Substitutions in a nanobody directed at a DUF4176 domain-containing protein

The target is a DUF4176 domain-containing protein, represented by this sequence: MNVLPIGSVVRLKNGDVKLMILNRAPLYNKNGIIGYFDYSACIYPTGKVEEQVYFFNHENIEEIYFEGYIDEEEELFQKQYQLKMKDIPYERFKIEVSVK

The starting nanobody, numbered sequentially along its chain, is: QVQLVESGGGLVQPGGSLRLSCAASGFSLSSDSGIQMGWFRQAPGQGLEAVAAINPDGSATYYADSVKGRFTISRDNSKNTLYLQMNSLRAEDTAVYYCAALDTRATSAFDAKVYWGQGTLVTVSS

Predicted complex (target, then binder):
């Protein structure tokens, strides 16, 4: 299984805030060009406040506190996701880890 | 019916130039269409690499670090055509090049409608 279910609670490298995953492969507009990240998330436990959403990739995760609900529907989504995402024509953006 | 057809590939010596074209039919590339265009490439035995992208009205572009300063993406919406000017070509630029059309109004890459061309081969060799 290569992508976390929605409702998973994580913490990023270089961060101490808990985030709850809302979407997989959300589109993101970076300076006028559309690409995607692996995840978007809201702050745990307060939830999504207005439009405050964090975008990141699986490699940005330092710790997984809770893996979200997995049933047959999620298992099917995972299979379809892996097949579709191999050949999508969107750039996968990366967040910059500040290491100057 | 949407169709993308690449052309302009071929054999070229290192340091040379090529201009790729991608002709669109079955939809309009006008700036209000909401269609982002991109070039992607795949070398033998390698995964697909994003090369360049251009937004609907041409005001924003993206280039992979490996091609910045050498390649230029452009679109001529009146001709319904996407271009990639490739200068100072190197052996590592050898690949099949694909154009793609992306509907920018989707909310996730999983749900987005995507159209691909058939590809055109670029070989950079002495």
């Amino acid at each position: 299984m290569n992508v976390l279910p929605i409702g998973s609670v994580v913490r990023l490298k270089n961060g101490d805030v808990k985030l709850m995953i809302l979407n997989r492969a959300p589109l993101y507009n970076k300076n006028g060009i559309i690409g995607y990240f692996d995840y978007s998330a809201c702050i745990y436990p307060t939830g999504k406040v207005e439009e405050q959403v964090y975008f990141f990739n699986h490699e940005n995760i330092e710790e997984i506190y809770f893996e979200g609900y997995i049933d047959e529907e999620e298992e099917l989504f995972q299979k379809q996701y892996q097949l579709k995402m191999k050949d999508i024509p969107y750039e996968r953006f990366k967040i910059e880890v500040s290491v100057k | 019916q949407v169709q993308l057809v690449e052309s302009g590939g071929g054999l070229v010596q290192p340091g040379g130039s090529l201009r790729l074209s991608c002709a669109a039919s079955g939809f309009s590339l006008s700036s209000d269409s909401g269609i982002q265009m991109g070039w992607f490439r795949q070398a033998p035995g390698q995964g697909l690499e994003a090369v360049a992208a251009i937004n609907p009205d041409g005001s924003a572009t993206y280039y992979a670090d490996s091609v910045k300063g050498r390649f230029t993406i452009s679109r001529d919406n009146s001709k319904n055509t996407l271009y990639l000017q490739m200068n100072s070509l190197r052996a590592e630029d050898t690949a099949v090049y694909y154009c793609a059309a992306l509907d920018t109004r989707a909310t996730s890459a999983f749900d987005a409608k995507v159209y691909w061309g058939q590809g055109t081969l670029v070989t950079v060799s002495s």

All structures and binding effects described here are computed and remain to be confirmed by experiment.

Design 1. The substitution L102M alters a CDR3 leucine that rests against target Pro89 and Tyr90. In the prediction, it seems favorable to binding. Met102 keeps the same two partners, so the contacts do not explain the gain, though a flexible, unbranched chain may fit the rings more closely. L102M is carried forward in the parent sequence, the best design so far.

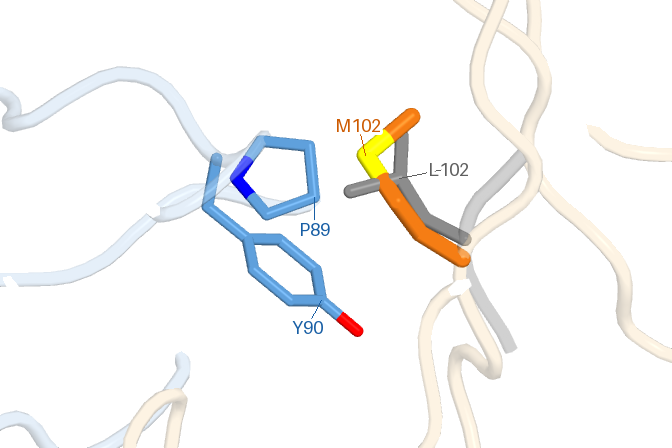
L102M is shown with the old side chain in gray, the new one in orange, and target Pro89 and Tyr90 in blue. Each close-up shows one of several predicted models, with close polar atoms joined by dashes; the description keeps to bonds found in a majority of the models.

Design 2. I54G removes a CDR2 side chain at a position that only grazes target Ile33. This pushes predicted binding sharply downward. No reliable bound arrangement emerges, so Gly54 cannot be assigned contacts. Ile54 probably matters more for supporting CDR2 than for touching the target.

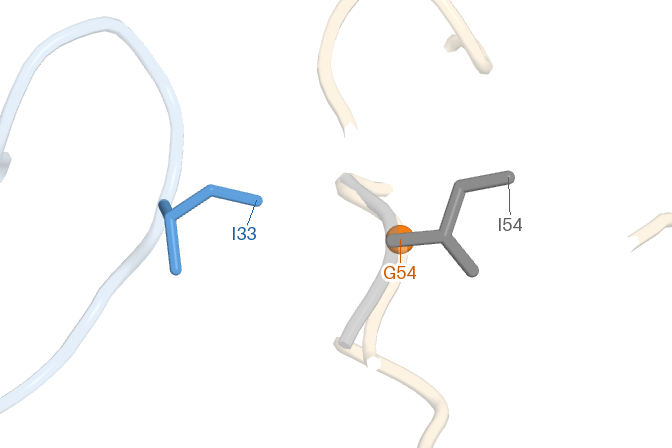
I54G is shown beside target Ile33.

Design 3. Y62F deletes the hydroxyl of a CDR2 tyrosine that lies against target Ile33 and Glu91 and hydrogen-bonds to the latter. Given this substitution, binding is expected to be essentially unaltered. Phe62 touches both residues without the hydrogen bond, suggesting that the bond adds little. The parent sequence keeps Tyr62.

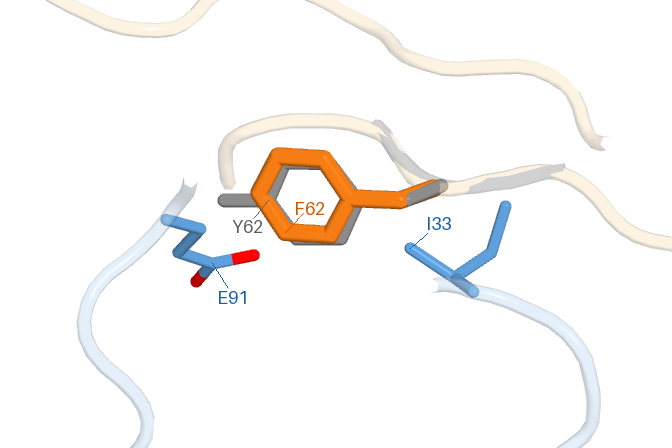
Y62F is shown with target Ile33 and Glu91.

Design 4. D103I replaces a CDR3 aspartate whose backbone hydrogen-bonds to target Tyr90. Placed in the parent sequence, it appears unfavorable to modelled binding. Ile103 has no consistent target contact, and binder Ala100 loses target Pro89. Binder Gln36, Ala50 and Ser108 gain contacts with target Ile33, Glu91 and Arg24, respectively. Such scattered changes suggest that the aspartate helps set the loop's shape.

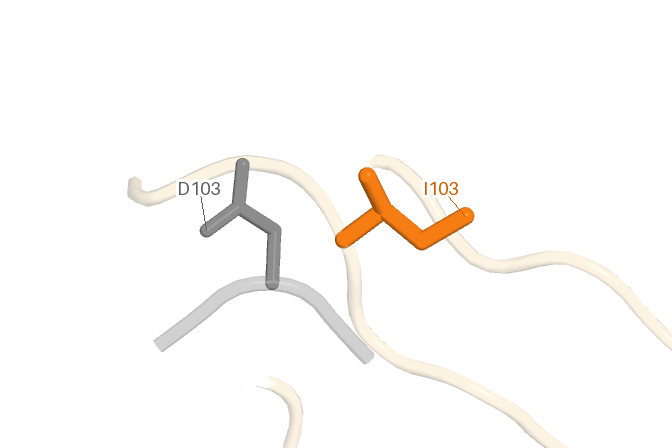
D103I is shown with the old binder laid onto the new pose and no target residue near enough to draw.

Design 5. N55Q lengthens a CDR2 residue in slight contact with target Gly32 and Ile33. The extra methylene drives computed binding far downward. The binder can no longer be placed with confidence. Asparagine often stabilizes turns through local hydrogen bonds, a role the longer glutamine may be unable to fill.

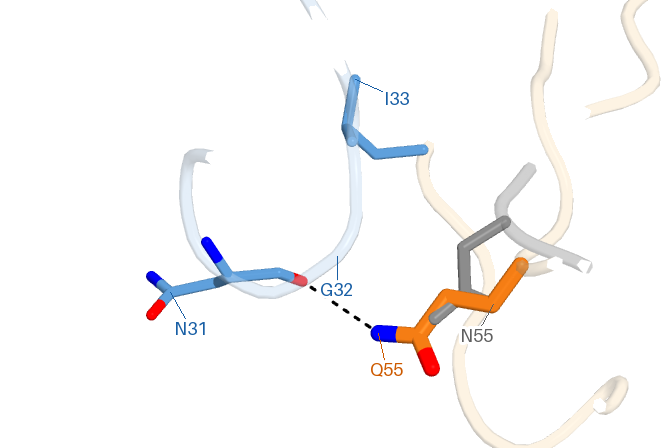
N55Q is shown near target Asn31, Gly32 and Ile33.

Design 6. F110M changes a CDR3 phenylalanine that sits against the target's helical residues Phe77, Gln80, Tyr81 and Lys84, with a hydrogen bond from its backbone to Lys84. With methionine here, the model expects improved binding. Met110 preserves these contacts and also reaches target Met85, while binder Ala109 gains a backbone hydrogen bond to target Lys84 and loses touch with Tyr36. A pliable chain may follow the helix surface better than a rigid ring. F110M joins the parent sequence.

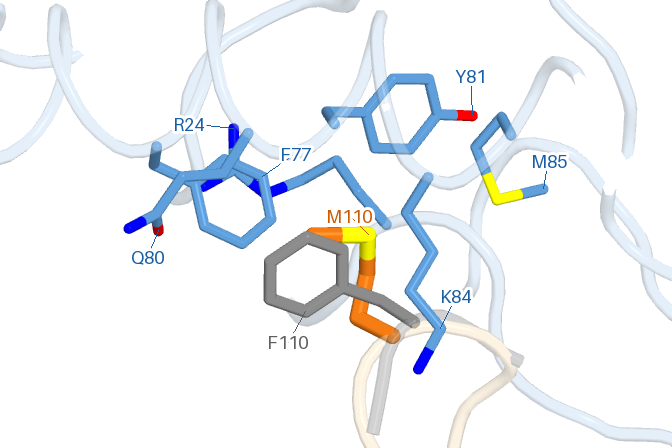
F110M is shown among target Arg24, Phe77, Gln80, Tyr81, Lys84 and Met85.

Design 7. A112E puts a carboxylate on a CDR3 residue that touches target Tyr90 and hydrogen-bonds through its backbone to Lys84. The substitution seems strongly unfavorable to predicted binding. There is no dependable model of the complex, but a site suited to a methyl group plausibly cannot accommodate a larger, charged one, even with a lysine nearby.

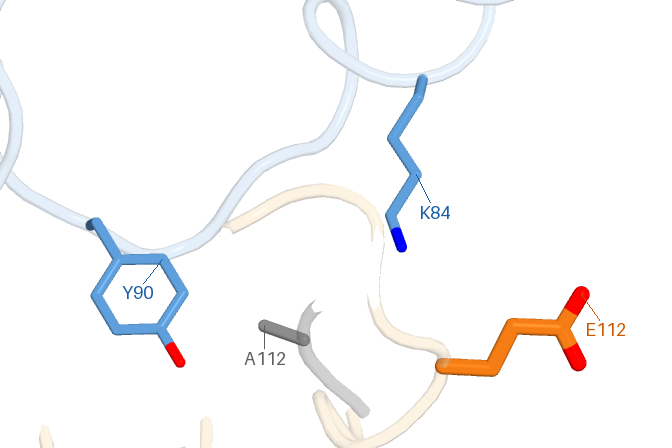
A112E is shown laid onto the earlier design's pose, with target Lys84 and Tyr90.

Design 8. A109P alters a CDR3 alanine that contacts target Met85 and Ile88, and whose backbone hydrogen-bonds to target Lys84 and the main chain of Ala25. It sends predicted binding steeply downward. Pro109 touches more of the target, adding packing against Ala25, Leu27, Tyr36 and Tyr90, but both hydrogen bonds disappear. Binder Met110 also loses target Phe77 and its bond to Lys84. Proline has no amide hydrogen and restricts the backbone, which likely breaks the main-chain pairing.

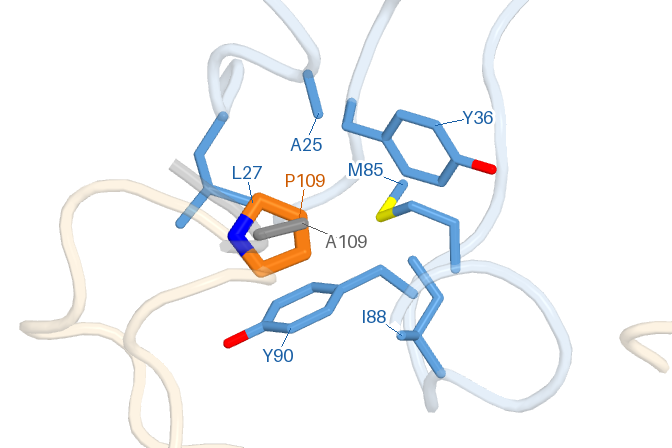
A109P is shown with target Ala25, Leu27, Tyr36, Met85, Ile88 and Tyr90.

Design 9. D103N neutralizes the CDR3 aspartate whose backbone bonds to target Tyr90, with little change in shape. Given this substitution, diminished binding is expected. Asn103 keeps that bond, and binder Ser108 gains hydrogen bonds to the backbone of target Arg24 and Ala25, but binder Ala109 loses its bond to target Lys84. The charge itself may help organize CDR3.

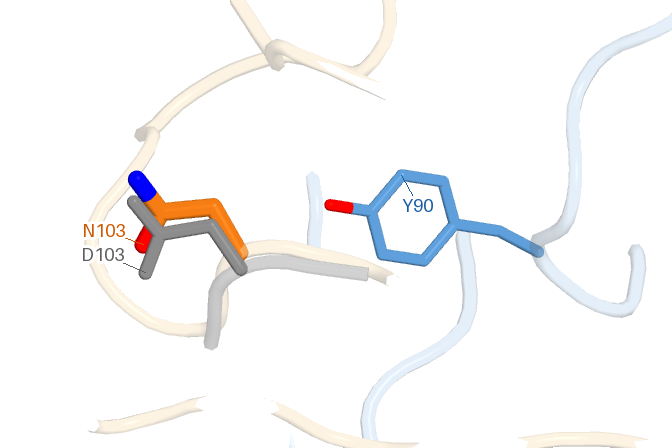
D103N is shown beside target Tyr90.

Design 10. A109V enlarges the CDR3 alanine that lies against target Met85 and Ile88 and bonds through its backbone to Ala25 and Lys84. In the parent sequence, it appears to favor computed binding. Val109 retains the main-chain bond to Ala25 and nestles against Ala25, Tyr36, Lys84, Met85, Ile88 and Tyr90. Both it and binder Met110 give up their bonds to Lys84, and Met110 leaves Met85. Fuller nonpolar packing with the main-chain pairing intact probably outweighs these losses. A109V is carried forward.

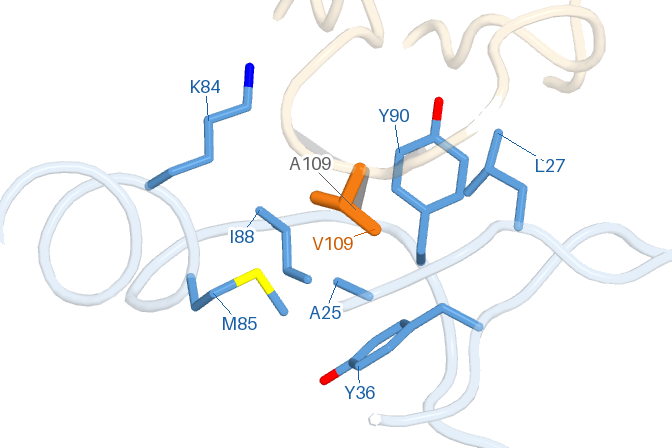
A109V is shown with target Ala25, Leu27, Tyr36, Lys84, Met85, Ile88 and Tyr90.

Design 11. Y62N puts a small amide in place of the CDR2 tyrosine, which now rests only on target Ile33. Predicted binding basically stays where it is. Asn62 keeps that contact and hydrogen-bonds to target Glu91, suggesting that neither the ring nor a neutral hydrogen bond is decisive. Tyr62 is retained.

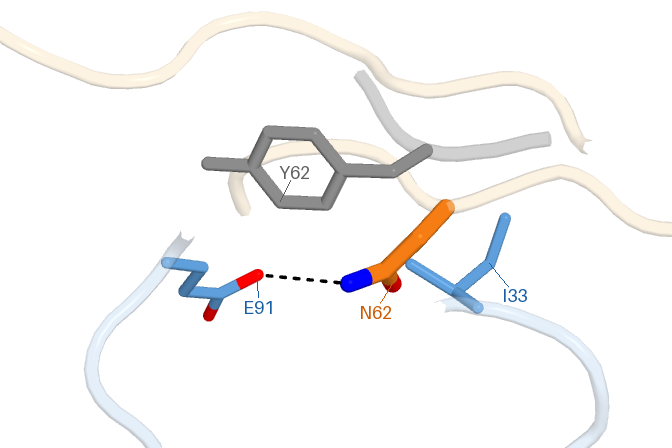
Y62N is shown with target Ile33 and Glu91.

Design 12. A112G strips the methyl group from the CDR3 alanine that meets target Tyr90 and bonds through its backbone to Lys84. Here the model expects greatly diminished binding. Gly112 keeps the hydrogen bond but loses Tyr90, while binder Tyr62 regains its bond to target Glu91. Lost packing and a looser backbone are likely causes. Taken with A112E, this points to a close fit around alanine.

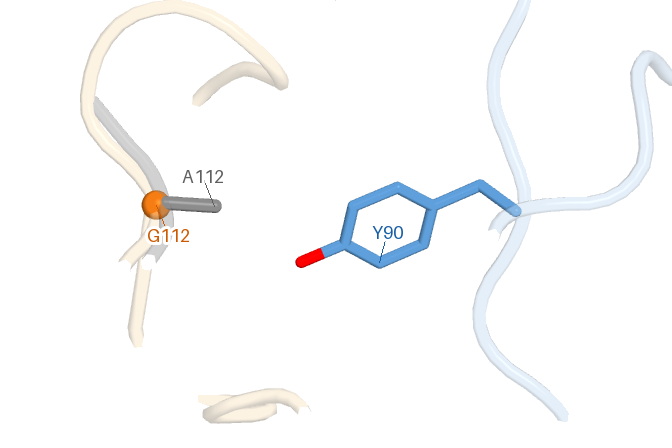
A112G is shown beside target Tyr90.

Design 13. A106G removes the methyl of another CDR3 alanine, one that just brushes target Leu27. The change seems unfavorable to modelled binding. Gly106 makes the same marginal contact, so the interface offers no explanation, although greater loop flexibility could be responsible.

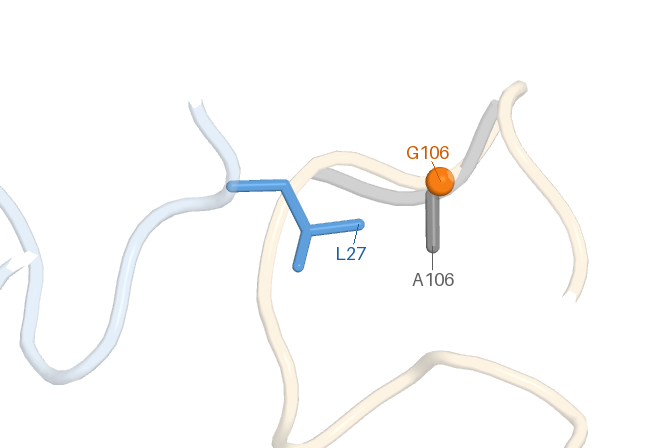
A106G is shown beside target Leu27.

Design 14. D103I is now made in a parent sequence that has acquired Met110 and Val109, and in which the Asp103 backbone still bonds to target Tyr90. It pushes predicted binding far downward. Ile103 keeps the bond and binder Tyr62 gains one to target Glu91, but binder Ala100 loses target Pro89, and binder Val109 and Val114 lose Tyr90. Again, the aspartate appears to position its CDR3 neighbors.

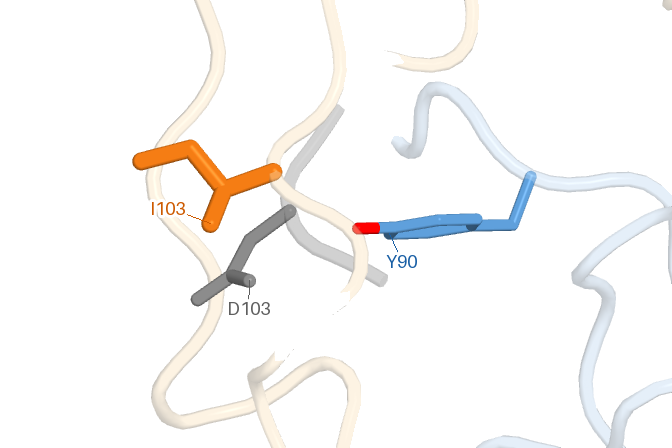
D103I is shown with target Tyr90.

Design 15. S108L places a larger, nonpolar side chain at a CDR3 position that skims target residues Asn23 through Leu27. With it, binding is expected to remain about the same. Leu108 settles against target Asn23 and Pro26, and binder Val109 reaches target Leu27. The added contact may be too exposed to bring a net benefit, and Ser108 stays.

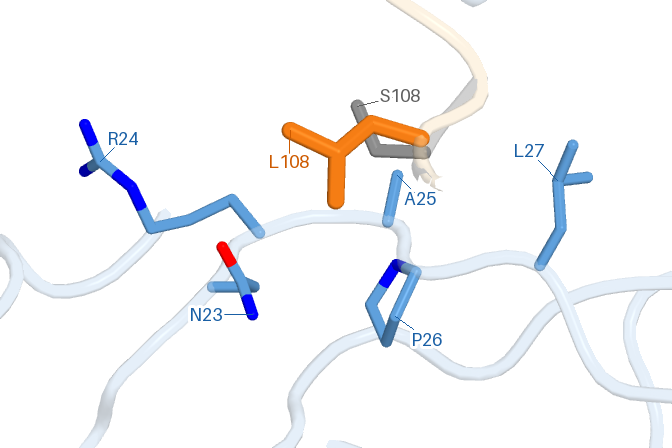
S108L is shown along target Asn23, Arg24, Ala25, Pro26 and Leu27.

Design 16. Y62K introduces a positive charge in place of the CDR2 tyrosine resting on target Ile33. In the parent sequence, it seems favorable to predicted binding. Lys62 leaves Ile33 to lie against target Glu91 and form a salt bridge with it. Since phenylalanine and asparagine make little difference here, charge pairing is the likely source of the gain. Y62K is kept.

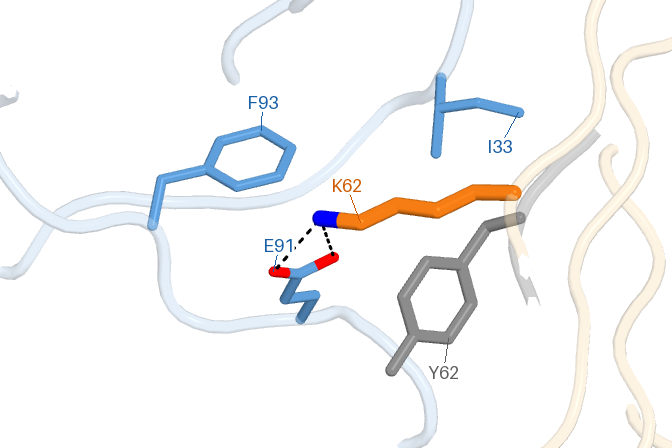
Y62K is shown with target Ile33, Glu91 and Phe93.

The best design overall combines Y62K, L102M, A109V and F110M, and is predicted to bind far better than the starting nanobody. Its sequence is: QVQLVESGGGLVQPGGSLRLSCAASGFSLSSDSGIQMGWFRQAPGQGLEAVAAINPDGSATKYADSVKGRFTISRDNSKNTLYLQMNSLRAEDTAVYYCAAMDTRATSVMDAKVYWGQGTLVTVSS

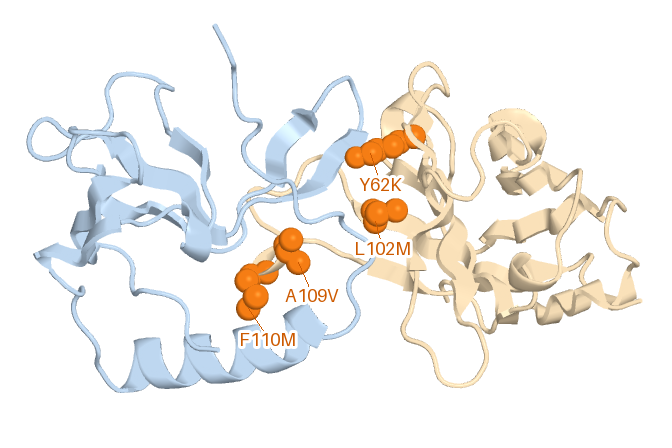
The whole final complex is shown with the target in pale blue, the binder in pale orange, and side chains that differ from the start as orange spheres.

For this target, the predictions favor a binder that covers the Pro89 and Tyr90 loop with nonpolar groups. Binder Phe40, Ala100, Met102, Ala112, Val114 and Trp116 supply them, with methionine preferred over leucine at 102. Nearby, they favor a compact hydrophobic valine at binder position 109, its backbone paired with target Ala25, and a flexible methionine at 110 against the target helix. Binder Gln36, Ala53, Ala60 and Thr104 cover the target stretch from Gly32 to Ile34, binder Thr107 pairs with the backbone of target Leu27, and a lysine at binder position 62 complements target Glu91.

The predictions disfavor proline at binder position 109, glycine or glutamate at 112, and loss of the aspartate at 103. They also favor keeping binder Ile54, Asn55 and Ala106, which hardly meet the target but may maintain the loops that do. Extra contact alone, as at binder position 108, need not improve modelled binding.